The target is N-(5'-phosphoribosyl)anthranilate isomerase from Bacteroidota, an enzyme of tryptophan biosynthesis.

Target sequence: MKIKVCGITTVEQLQTLQELGVDYAGMIFYDKSKRFAGDKLEDERPLVNALDIARVGVFVNTEMDVVQKAIQDYSLTAVQLHGDETDAFCLDLMDKVQVIKVFRVAGQKDIDGLVAPFQEVCHYFLFDTDTAAYGGSGQQFDWRVLECAGINKPFFLSGGIGLEDVEKLKTFHHPYLYAVDVNSRFEIAPGIKDMNKVAHFIKQLNA

Starting minibinder, 80 residues: RRRELTPEELAEVERQVDALFAALWPELLEEFNVAFPKAMRRQGIDPDGEEGQRQYAALSHGLAQQHQIDLRRELRRQLQ

Here is the predicted structure of the unmutated complex.
Amino acid sequence: MKIKVCGITTVEQLQTLQELGVDYAGMIFYDKSKRFAGDKLEDERPLVNALDIARVGVFVNTEMDVVQKAIQDYSLTAVQLHGDETDAFCLDLMDKVQVIKVFRVAGQKDIDGLVAPFQEVCHYFLFDTDTAAYGGSGQQFDWRVLECAGINKPFFLSGGIGLEDVEKLKTFHHPYLYAVDVNSRFEIAPGIKDMNKVAHFIKQLNA
Amino acid sequence: RRRELTPEELAEVERQVDALFAALWPELLEEFNVAFPKAMRRQGIDPDGEEGQRQYAALSHGLAQQHQIDLRRELRRQLQ
């Protein structure tokens, strides 16, 4: 299982993630985010691009020319489309970069119908399991719902994942589970990662 | 959508990567040389010290490699 750490805002954090063996670093290019990478890393772009760690640009309903410029400026390995981007938008990126299409799955009754238009226009799905946006039920999303869907594309599992979820992750045996995606539960403050906590997570997953 | 490239096309891509890298690298390295000492000092590292020189070697090498990867990817995409 691969590990993605999202919300990265400094070169030092990218360097530390690379040293820890993290597979993907997420950089958010939505300017209303507390974790917006664009204004924090612009002057250090050559240093970002000197690093070997795979970089994922995260976008929300961003214009195509802006997405493509960020791919070039930051040598992105992948783009994560976290808004309402269409299948046509995804298709236009398929020949330029790896495409991750995000689906918010809490409260969804028909996951198969939700992903169907995107089967041939992205490389990965990402399932955002955060339940807070869907009425604040307080109940954790049951990941077995993803087992019942006919998912046959590699996917990232995301949404409020913390250290307390390691045993659940190790017992979740979906054949297409490609990676786990973590962010806020591994922060000291928005955009500042707790690298000791990240290191512990990696060690416990690999144990 | 994308077709596989022939061995001859792959070899030509590599020749073009070498030529473009040689032409473009001096300017990219200059941008790096402006940013590098500021970033080291922010981290409390003397850019001219032993650790600073070690980081310079590692990061400038990494930038060169990534630049060649980016050039290769773009040239291959144009043929596909």

The site on the target includes helical residues V11, E12, Q15, R45, P46, L47, N49 and A50, and loop residues E44, L51 and S75. The binder faces it with two helices. All structures here are computed, and every change in binding is a prediction, not a measurement.

Carrying A39L, the binder forms a predicted interaction with the target that is far stronger than that of the starting design. On the binder's first helix, alanine only grazes target E44 and L47. Leucine packs against target V11, E12 and L47, probably filling a partly nonpolar gap, and binder R42 gains a salt bridge to target E12. A39L is kept.

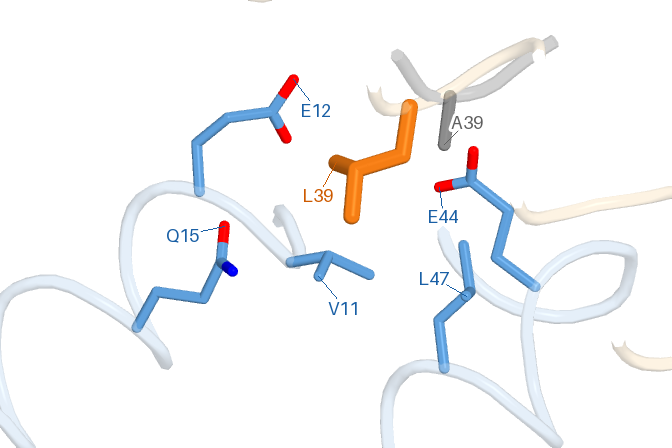
A39L is shown with the old side chain in gray, the new one in orange, and target V11, E12, Q15, E44 and L47 in blue. Here and below, any dashes link polar atoms that lie close in one sampled model; a bond that most other predictions lack is treated as absent in the text.

Against the target, the L59A form is predicted to perform far worse than the best design so far. L59, on the binder's second helix, rests against target A50 and L51. With alanine, no reliable binding arrangement emerges, perhaps because a methyl group cannot cover that hydrophobic patch. L59 stays.

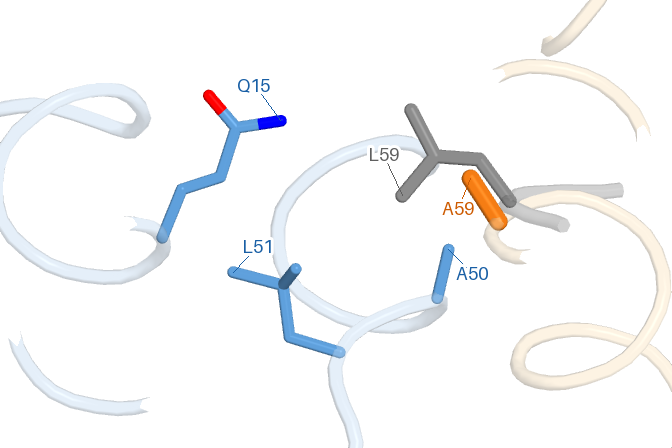
L59A is shown beside target Q15, A50 and L51.

With R42M in place, the modelled binder appears to fall far short of the best design so far. The first-helix arginine forms salt bridges with target E12 and E44, whereas the methionine variant cannot be placed with confidence. Losing the positive charge is the likely cause, and R42 is retained.

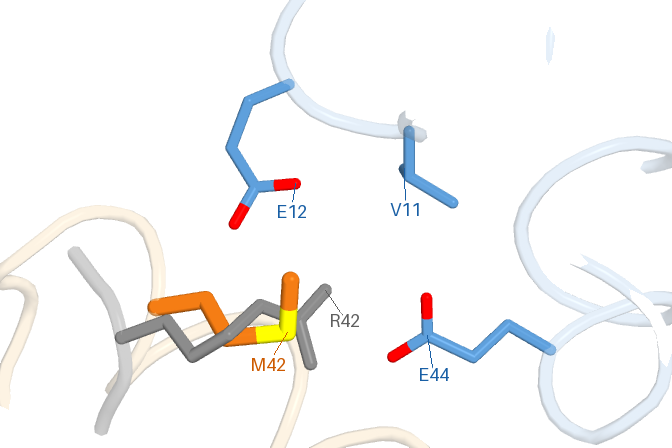
R42M is overlaid on the earlier design's pose near target V11, E12 and E44.

L79A on the target: a large predicted improvement. Neither leucine nor alanine keeps a lasting contact with the target from this position at the end of the second helix, so the contacts do not explain the gain. L79A joins A39L.

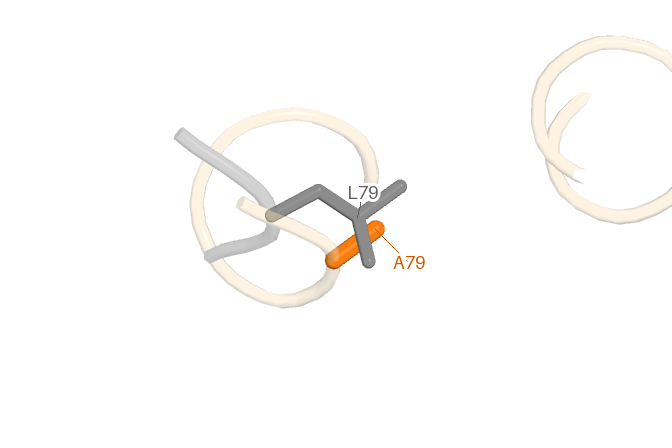
L79A is shown with no target residue close enough to draw.

Carrying L63H, the binder is expected to bind much more weakly than the best design so far. The second-helix leucine lies against target P46, N49 and A50. Histidine keeps P46 and A50 and hydrogen-bonds to the P46 backbone, while binder Q66 picks up target N49 and binder Q55 loses its hydrogen bond to target Q15. The new polar bond seems a poor trade for leucine's fit, and L63 stays.

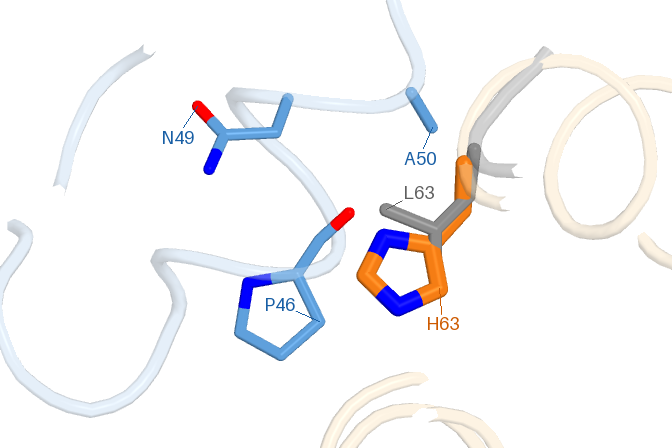
L63H is shown against target P46, N49 and A50.

The L28I form performs worse in prediction than the best design so far. From the first helix, leucine brushes target R45 and P46, while isoleucine holds no stable contact. Branching closer to the backbone may draw the side chain away from this edge of the site. The mutation is dropped.

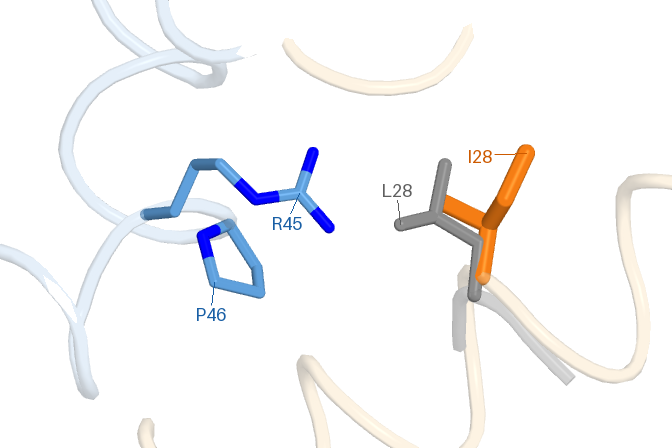
L28I is shown near target R45 and P46.

With L39K in place, the binder is predicted to trail the best design so far by a wide margin. Leucine's packing against target V11, E12 and L47 gives way to an uncertain binding mode. Lysine could in principle pair with E12, but its charge probably suits nonpolar V11 and L47 poorly. L39 remains.

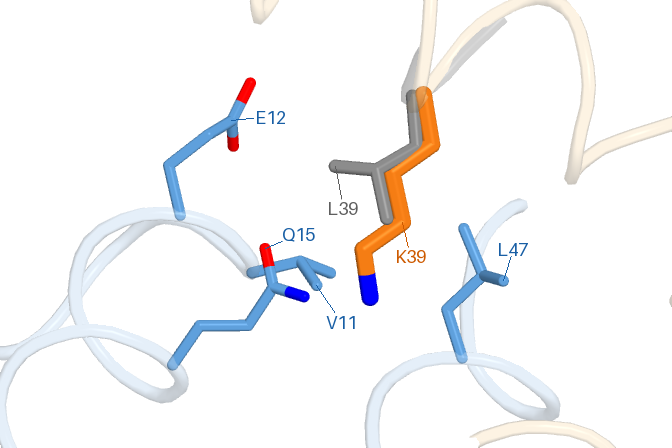
L39K is overlaid on the earlier design's pose with target V11, E12, Q15 and L47.

L59I on the target: a large predicted impairment. Where leucine packs against target A50 and L51, isoleucine only skims Q15, L47 and A50. Binder Q55 loses its hydrogen bond to target Q15, and binder Q66 its contact with target S75. Together with L59A, this suggests that shape matters as well as hydrophobicity. Leucine is kept.

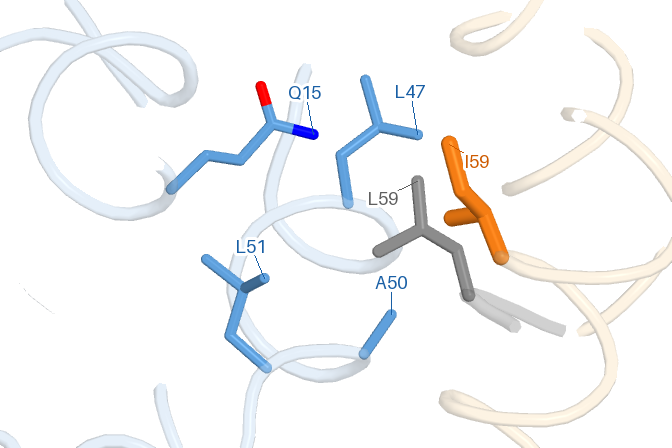
L59I is shown with target Q15, L47, A50 and L51.

Carrying Q55E, the binder forms a computed interaction weaker than that of the best design so far. The second-helix glutamine hydrogen-bonds to target Q15, which glutamate hardly reaches. Replacing the amide with a carboxylate removes a hydrogen-bond donor, which may account for the loss. Q55 stays.

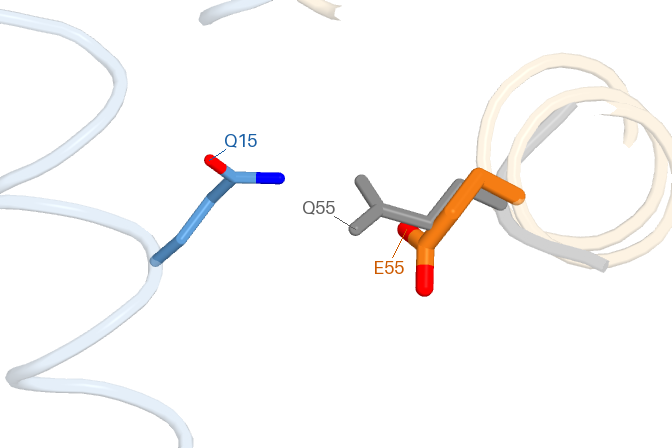
Q55E is shown beside target Q15.

Against the target, the R42Y form is expected to do far worse than the best design so far. Tyrosine cannot replace arginine's salt bridges to target E12 and E44, and the binder finds no convincing placement. As with methionine, a large neutral side chain seems no substitute for charge. R42 is kept.

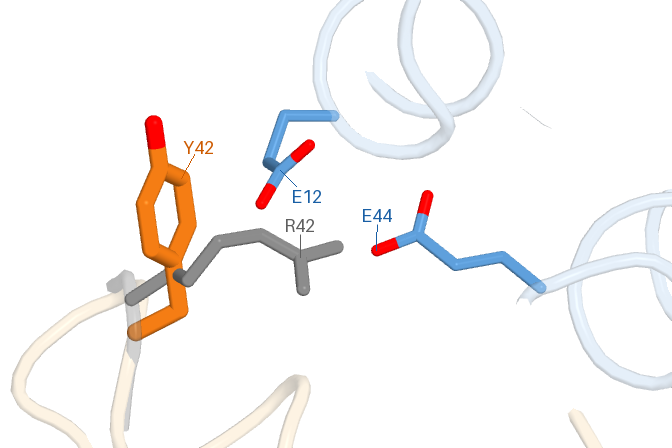
R42Y is shown with target E12 and E44.

With G62A in place, the modelled binder appears to underperform the best design so far by a large margin. Glycine, in the second helix, lightly touches target N49 and A50. Alanine packs against A50, but the hydrogen bond from binder Q55 to target Q15 disappears. The added methyl may nudge the helix out of position, and the mutation is dropped.

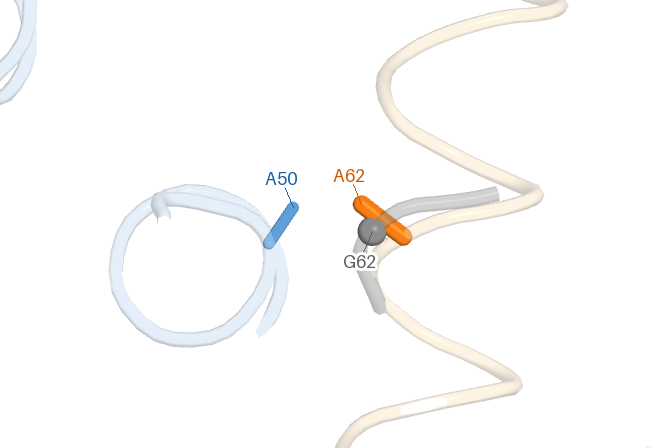
G62A is shown next to target A50.

R73N on the target: a predicted improvement. Neither arginine nor asparagine engages the target consistently from this second-helix position. The binder loses a positive charge, but the contacts offer no reason for the gain. The best design so far now carries A39L+L79A+R73N.

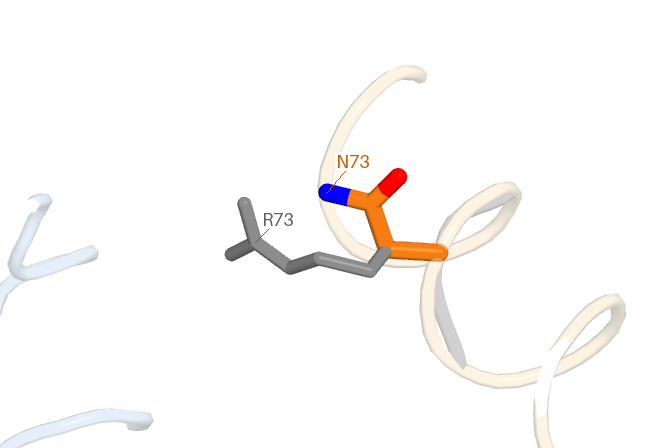
R73N is shown with no target residue within drawing range.

Carrying A58R, the binder forms a predicted interaction that roughly matches that of the best design so far. Neither side chain at this second-helix position settles against the target. The hydrogen bond from binder Q55 to target Q15 is lost at no clear cost, so its loss alone may not explain the earlier large drops. A58 stays.

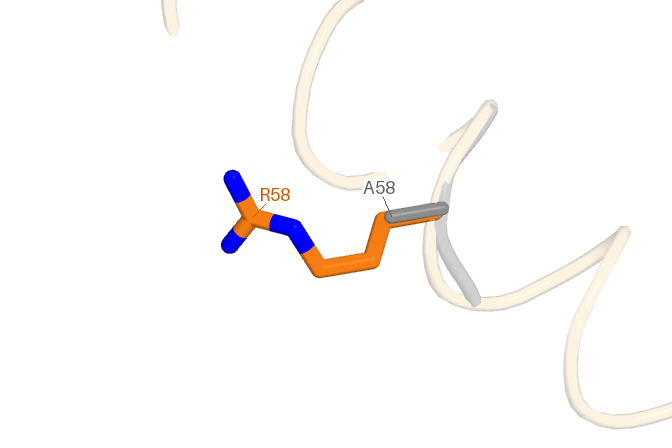
A58R is shown with no target residue near enough to include.

The A35P form is computed to perform far worse than the best design so far. Both residues pack against target L47, but with proline, binder E31 loses its salt bridge to target R45. Proline lacks a backbone hydrogen-bond donor and may distort this closely fitted stretch of the first helix. A35 is retained.

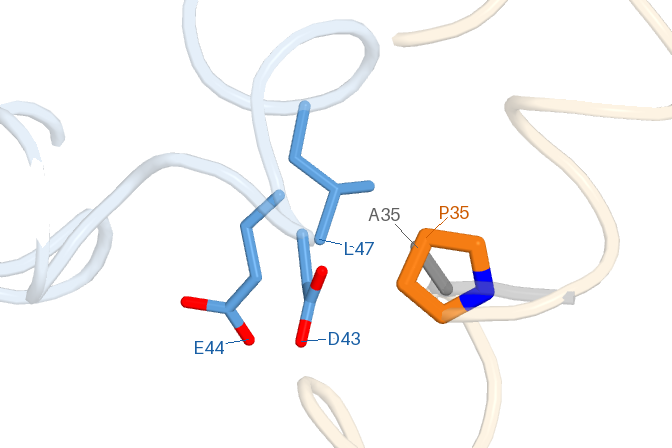
A35P is shown with target D43, E44 and L47.

With A35F in place, the binder is predicted to lag far behind the best design so far. Alanine sits against target L47, while the phenylalanine variant has no well-defined bound position. The ring is probably too bulky for the space, and the mutation is dropped.

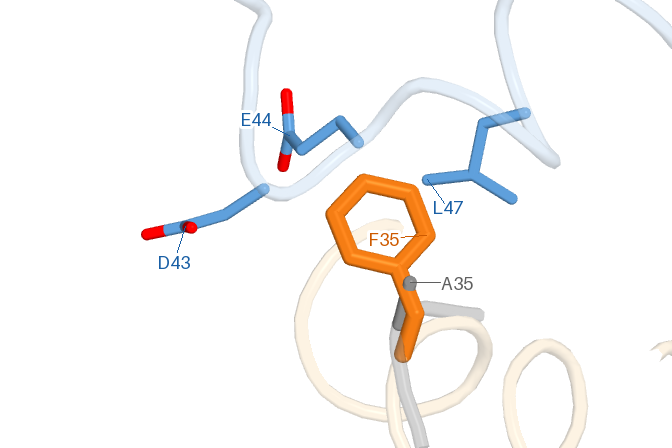
A35F is overlaid on the earlier design's pose near target D43, E44 and L47.

The best design overall is A39L+R73N+L79A, predicted to bind far better than the starting design, with a confidently modelled interface.

Final sequence: RRRELTPEELAEVERQVDALFAALWPELLEEFNVAFPKLMRRQGIDPDGEEGQRQYAALSHGLAQQHQIDLRNELRRQAQ

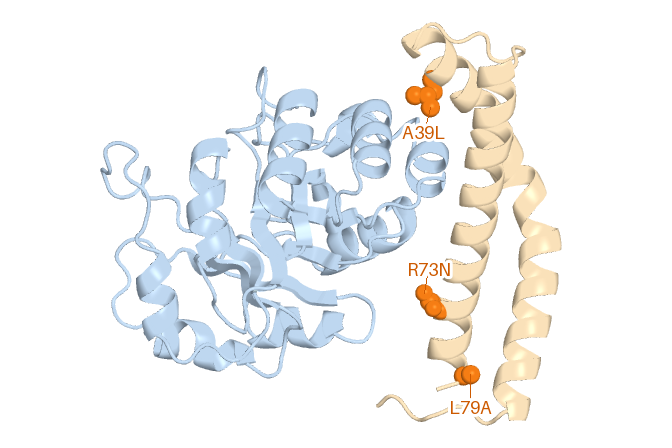
The final complex is shown with the target in pale blue, the binder in pale orange, and side chains that differ from the start as orange spheres.

The predictions favor a closely fitted nonpolar center. On the binder's first helix, L28, F32, A35 and F36 cover target P46 and L47, and L39 spans target V11, E12 and L47. On the second, L59 meets target A50 and L51, and L63 meets target P46, N49 and A50.

Around that center they favor complementary polar groups, notably binder R42 facing target E12 and E44, and an amide at binder position 55 facing target Q15. Binder E31, Q43 and D70 bond to target R45, Q15 and S75 respectively, though they, like binder F32 and F36, are not varied here. Away from the interface, binder N73 and A79 are favored for reasons the contacts leave open.

In the binder, the predictions argue against neutralizing position 42, charging 39, swapping the leucines at 28, 59 or 63 for the other shapes tried, enlarging G62, and placing proline or a bulky ring at 35.